Q: The target is a barstar family protein from Acinetobacter: MNESNKLPEQILTIDGARINDIAGFYAEINRVFMSQEDWQLGISLDALDDMLYGGYGAAQGNAPVRLRWLNAEHSRSRLDIAATHAHYLEKLSRPDTFSYQHWLGKFHALEVGQGPTYFEQICQVIAGHPRFTLELA

The starting minibinder is: NLSPKILSRLSILKQIYSSIISLLSELEEESKKPGSNKKFIEFKMEKLKRIKERVQKLIEKAEKGDIDEKEFRDLKDEAFYAIDYTRDHLKRQ

Structure prediction before any mutation:
Amino acid sequence: MNESNKLPEQILTIDGARINDIAGFYAEINRVFMSQEDWQLGISLDALDDMLYGGYGAAQGNAPVRLRWLNAEHSRSRLDIAATHAHYLEKLSRPDTFSYQHWLGKFHALEVGQGPTYFEQICQVIAGHPRFTLELA
Amino acid sequence: NLSPKILSRLSILKQIYSSIISLLSELEEESKKPGSNKKFIEFKMEKLKRIKERVQKLIEKAEKGDIDEKEFRDLKDEAFYAIDYTRDHLKRQ
């Protein structure tokens, strides 16, 4: 009924075995998504979110995208509590740029087991874009 | 009569709104520079404008004493991420 004019699903694959820290995640994203662009994404969930709207990169356009995350358990383990904690401490060290009370709130939530890990935050950002189907493998 | 909790939420939302207005002005000036990534700036500005509209609607709800805590928390989080990383980008120029 609504299937007659659908764009074919595009498959893009990131290799979680190459992802050993937050910077490594964005290196893999840049390798897969940004190779045809003359610039690189910054290391931020905001930059990831912007890219997923389809304005540039390998996923530009409106086609549905299946994002295969191979070796996702390795990535999950490397982007877990310790990495997320260090990430928040770094933002708290730069209060002239990063809103201190906001990041302090995120730090405290993580400390009491109520905040998502960085891996979970990546997954949440991708889930906010219905065009993308995230496949953890 | 708005509760102290709602007044606190409203204050945060108005601060976010003001920050977005300031950043939109800074991004417009950045777009005029030779060599700027105009495509990136355009997408960033559109994202901030969408967040601004959602913040304005939530301010209106809060002024009526009707604010959902999950909606507030989620929008606040999204807004501060966008604001802080936009500041970081502009600082590196």

A: All structures and outcomes here are computed from models of the interface, not measured.

Q: What does K47->H/R50->K/Y85->F do to the binder?

A: K47 forms salt bridges with target D46, D49 and D50, R50 has no steady partner, and Y85 lies against target S44, D46, K91, F98 and W103. Predicted affinity falls sharply. No reliable binding pose emerges; losing the lysine's charge or the tyrosine's hydroxyl could be responsible.

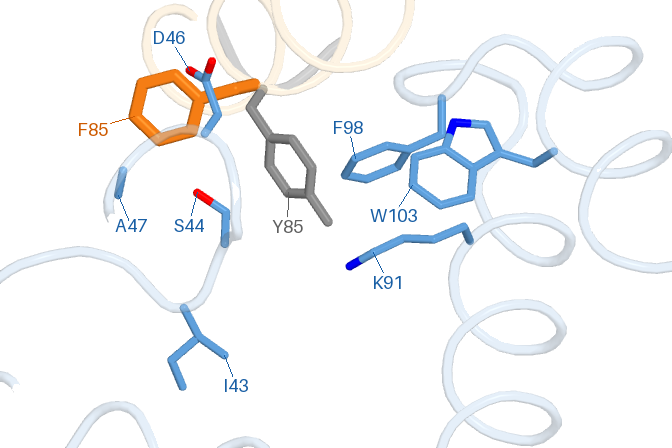
Y85->F near target D46, K91 and W103, with the old side chain gray, the new one orange and target residues blue. Each close-up shows one of several predicted models, with close polar atoms joined by dashes; the text counts only contacts that most of the models share.

Q: What about Y81->N?

A: Y81 touches target L45, W103 and K106 and hydrogen-bonds to Q121. The substitution is predicted to improve binding and becomes the running best. N81 trades those contacts for a hydrogen bond to target H102, so a small polar group may fit more comfortably than the ring.

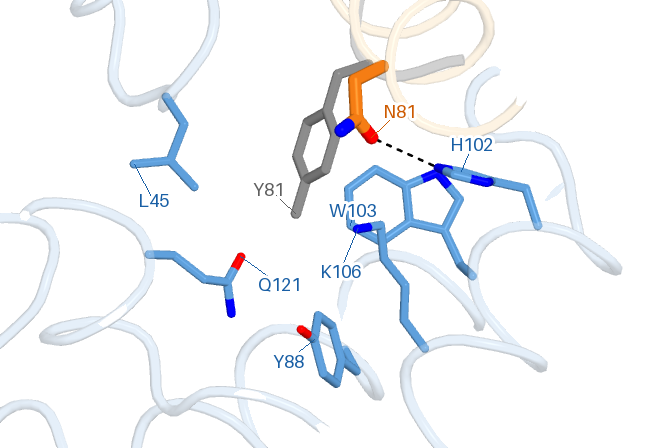
Y81->N beside target H102, W103, K106 and Q121.

Q: And R87->Y, on that background?

A: R87 only grazes target T97. The variant scores far below the running best and cannot be placed with confidence, which so slight a contact does not explain.

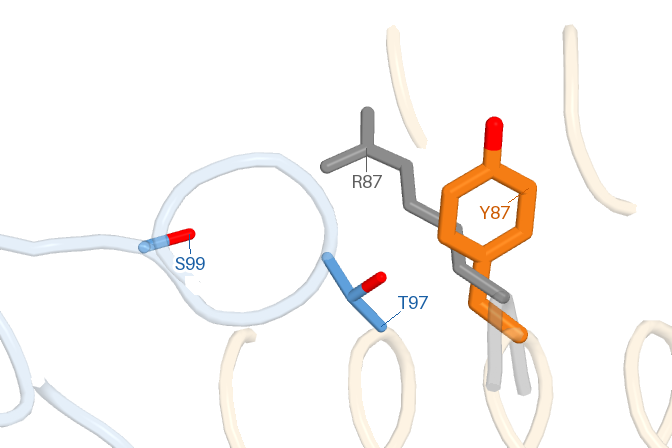
R87->Y near target T97 and S99.

Q: How does D88->L fare?

A: D88 makes a salt bridge with target R94 and rests against T97 and F98. Predicted affinity is about unchanged, so aspartate stays. Leucine keeps only target T97. Other contacts shift, and gains such as binder R50 meeting target Y53 may offset the lost bridge.

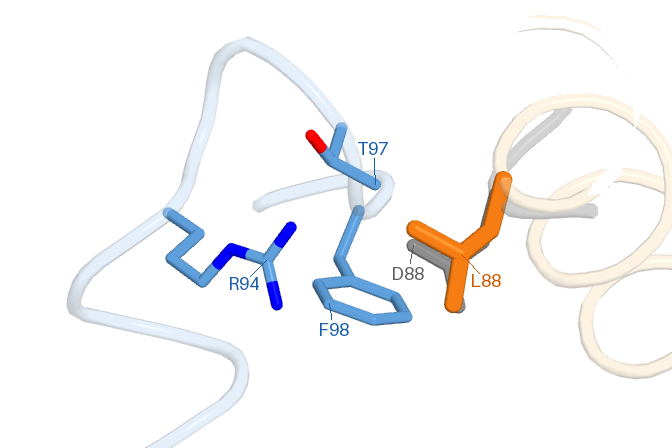
D88->L with target R94, T97 and F98.

Q: What happens with F80->S/A82->S/R87->Q?

A: F80 sits against target S99 and H102, while A82 and R87 brush target D46 and T97, respectively. The combination is computed to be strongly unfavorable, leaving the pose uncertain. Losing the phenyl ring's packing is a plausible cause, though it is not isolated.

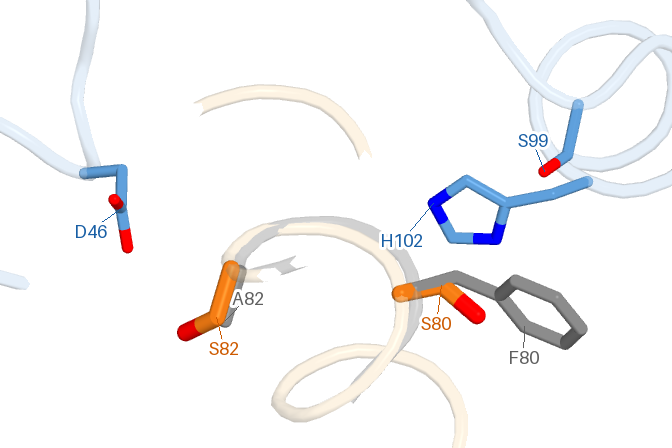
F80->S/A82->S near target D46, S99 and H102.

Q: What does D84->T do?

A: D84 contacts target F98 and S99, hydrogen-bonding to W103 and to both the side chain and backbone of S99. Predicted affinity drops steeply, with no dependable pose. A short, branched threonine probably cannot reproduce a carboxylate's network of bonds.

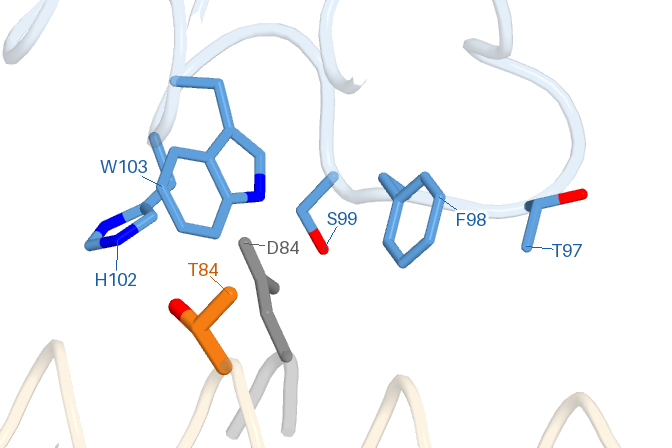
D84->T among target F98, S99 and W103.

Q: And Y85->E?

A: Y85 nestles among target S44, D46, K91, F98 and W103. The modelled interface deteriorates. Glutamate gains a salt bridge to target K91 but loses F98 and W103, suggesting that aromatic packing is worth more here than the new charge pair.

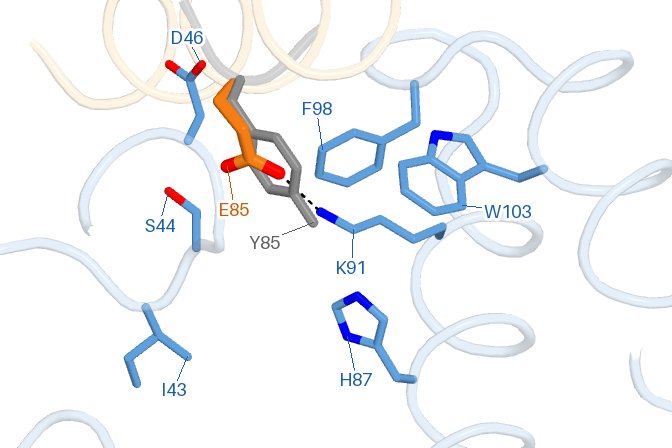
Y85->E with target K91, F98 and W103.

Q: What about the binder's own K91->A?

A: This lysine pairs with target D96 and hydrogen-bonds to T97. The substitution is predicted to impair binding severely. No convincing complex forms in the model, presumably because alanine can make neither interaction.

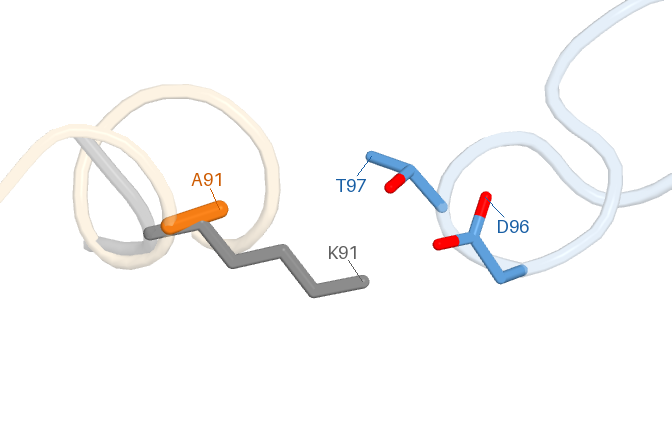
Binder K91->A beside target D96 and T97.

Q: What does R50->K do alone?

A: In the running best, R50 lightly touches target Y53. The variant scores about level and is not kept. Lysine finds no steady partner, while binder Y85 gains a hydrogen bond to target H87. This points toward K47->H, Y85->F or both as the trouble in the first variant.

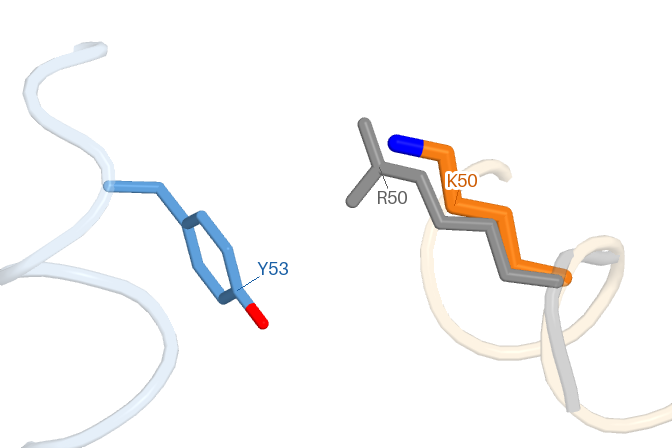
R50->K near target Y53.

Q: How about D88->S?

A: D88 still bridges to target R94 and touches T97 and F98. Predicted affinity falls. Serine retains only target F98, and probably has neither the charge nor the reach to hold R94.

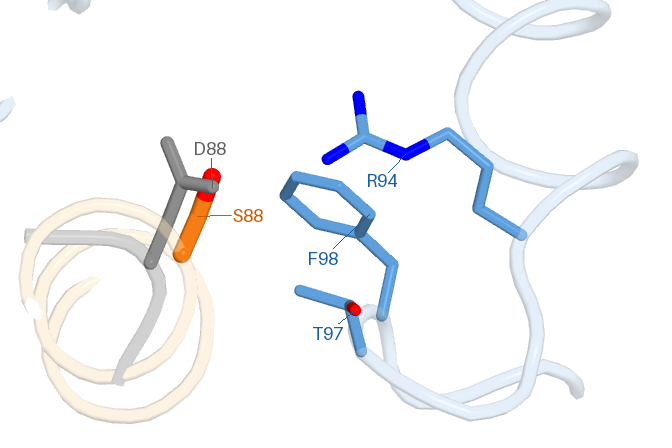
D88->S beside target R94, T97 and F98.

Q: And D88->N?

A: Starting from the same aspartate contacts, this is computed to be unfavorable. Asparagine keeps the packing, but a hydrogen bond replaces the salt bridge to target R94, and binder K39 loses its bond to the backbone of target G55. Charge seems to help a polar residue here, although leucine manages without it.

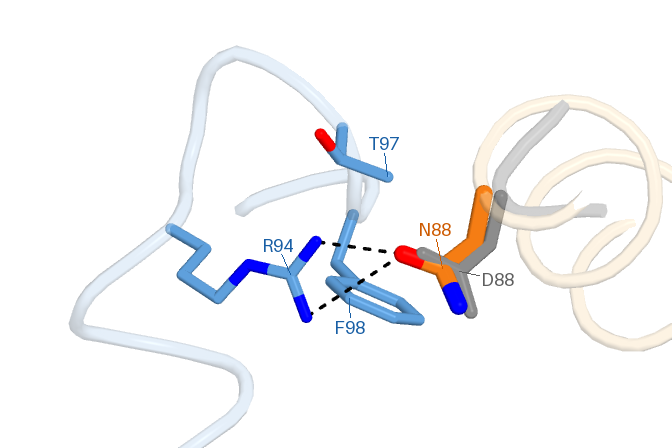
D88->N with target R94, T97 and F98.

Q: What comes of F40->I?

A: F40 leans on target W39. Predicted affinity rises, and isoleucine joins N81 in the running best. It still meets that tryptophan; elsewhere, binder K91 gains packing against target T97, and binder K39 loses its bond to target G55. A smaller aliphatic group may fit the tryptophan better, but the contacts do not settle why.

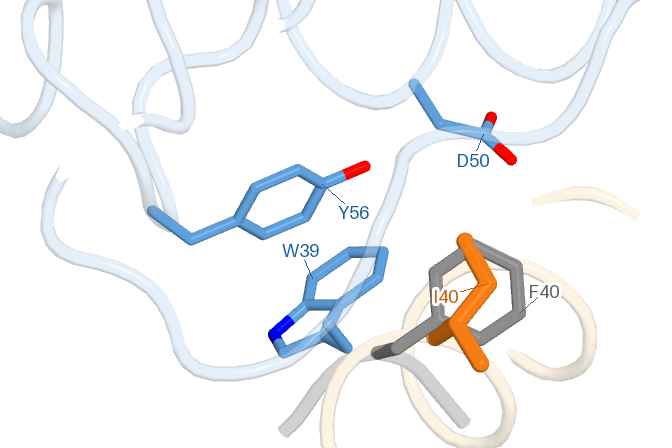
F40->I near target W39, D50 and Y56.

Q: What about I40->Y/F80->L/D84->I?

A: I40 touches target W39, F80 meets target S99 and H102, and D84 bonds to target S99 and W103. The variant scores far below the running best and lacks a trustworthy pose. Isoleucine's side chain cannot replace the aspartate's hydrogen bonds, though any of the three changes could contribute.

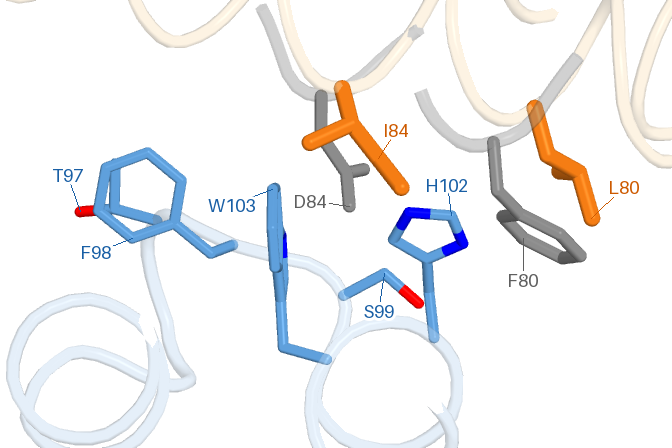
F80->L/D84->I with target S99, H102 and W103.

Q: How does Y85->W fare?

A: Y85 lies between target S44 and D46 and the K91, F98 and W103 cluster. Tryptophan is predicted to impair binding greatly, and the binder's placement becomes unclear. Being aromatic is evidently not enough; the double ring may be too bulky.

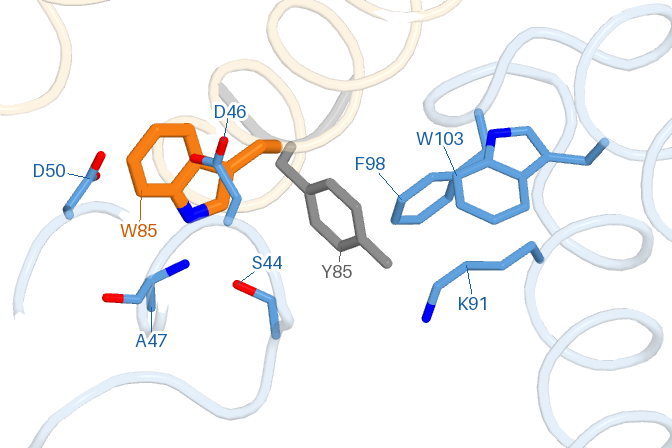
Y85->W among target D46, K91, F98 and W103.

Q: And I40->L?

A: I40 rests on target W39. Predicted affinity hardly moves, so isoleucine stays. Leucine touches the same tryptophan, suggesting that either branched hydrocarbon suits it.

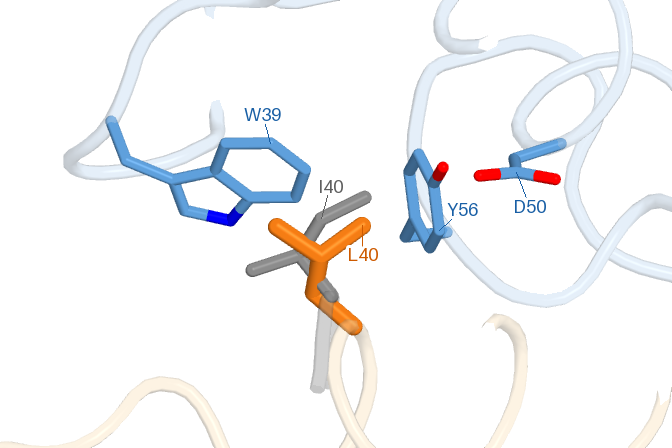
I40->L beside target W39, D50 and Y56.

Q: What does S19->T/F43->M/D88->E do?

A: S19 has no steady target contact, F43 lies against target D50, Y53, G55 and Y56, and D88 engages target R94, T97 and F98. The modelled interface improves, and all three enter the running best. T19 remains without a partner, M43 keeps all but target G55, and E88 preserves the salt bridge and packing. Binder K47 and K91 gain hydrogen bonds to the backbones of target D46 and D96, respectively. More flexible side chains may let the helices settle, but no single substitution can take the credit.

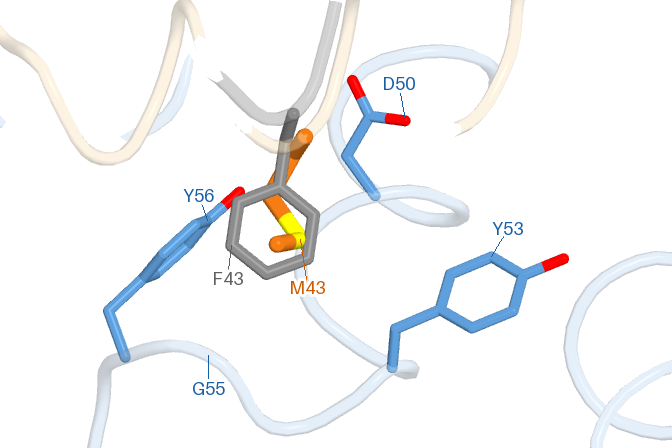
F43->M with target D50, Y53, G55 and Y56.

Q: What about N37->D/R50->E/D84->N?

A: N37 touches target W39, R50 now packs against and hydrogen-bonds to target Y53, and D84 holds target S99 and W103. This is computed to be highly unfavorable, with no well-defined pose. The new acids may be repelled by the target's aspartates, or asparagine may disrupt the network at binder position 84.

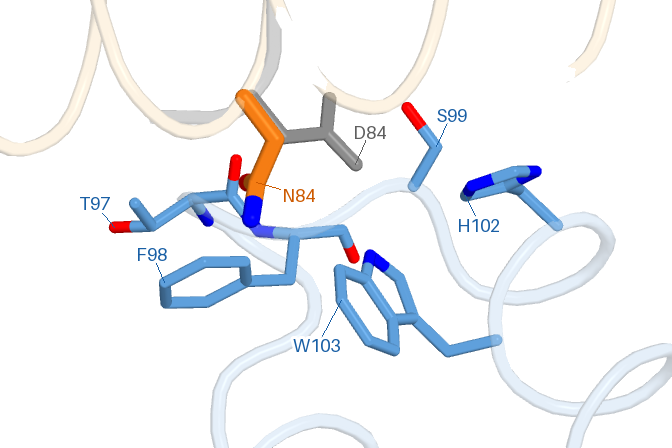
D84->N near target F98, S99 and W103.

Q: And Y85->R?

A: Y85 still contacts target S44, D46, K91, F98 and W103. Predicted affinity plunges, and the docking is unreliable. Arginine probably cannot replace the ring's packing, and it may repel target K91.

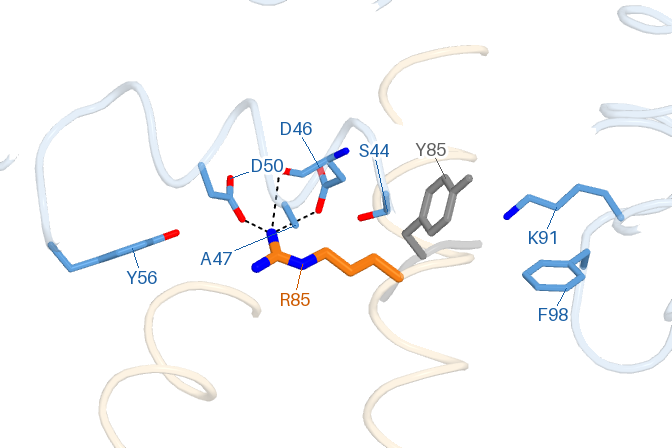
Y85->R beside target D46, K91 and F98.

Q: How does R50->L/D84->M/E88->Y fare?

A: R50 bonds to target Y53, D84 to target S99 and W103, and E88 pairs with target R94. The variant scores far below the running best, without a credible pose. Several polar interactions are at stake, so the cause is unresolved, though every variant replacing D84 fares similarly.

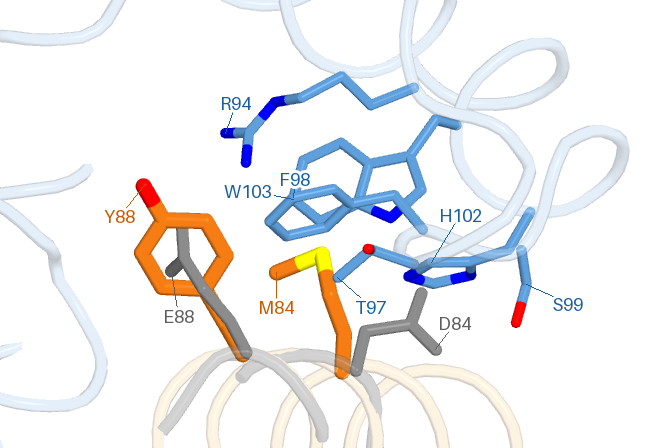
D84->M/E88->Y with target R94, S99 and W103.

Q: Which design is best overall?

A: The one carrying S19->T/F40->I/F43->M/Y81->N/D88->E, which scores far above the start in the predictions: NLSPKILSRLSILKQIYSTIISLLSELEEESKKPGSNKKIIEMKMEKLKRIKERVQKLIEKAEKGDIDEKEFRDLKDEAFNAIDYTREHLKRQ

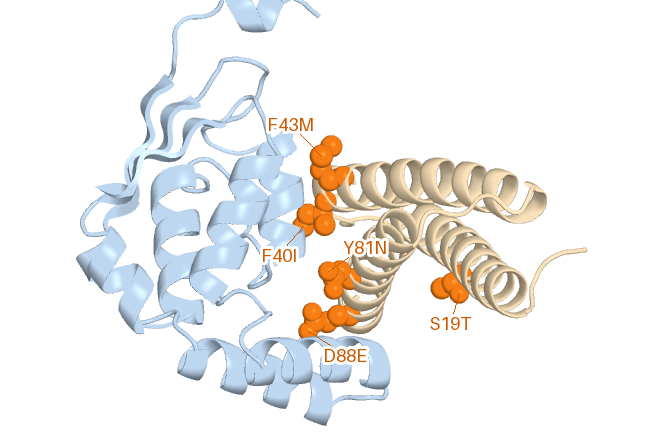
The final complex, with the target pale blue, the binder pale orange and side chains that differ from the start as orange spheres.

Q: What does this target want from a binder?

A: On the binder's third helix, the predictions favor aspartate at 84 to bond with target S99 and W103, tyrosine at 85 against target F98 and W103, and lysine at 91 for target D96 and T97. They prefer asparagine to tyrosine at 81, beside target H102, and support an acid at 88 facing target R94, though leucine is tolerated.

On the second helix, they favor isoleucine or leucine at 40 against target W39. The best model also sets binder K44 and K47 against the target's acidic D46, D49 and D50 patch, with binder M43 and the third helix's F80 supplying packing, though none of these is varied alone.

The predictions argue against replacing binder D84, Y85 or K91, placing serine or asparagine at 88, or putting tyrosine at 87, even though the arginine there scarcely reaches the target.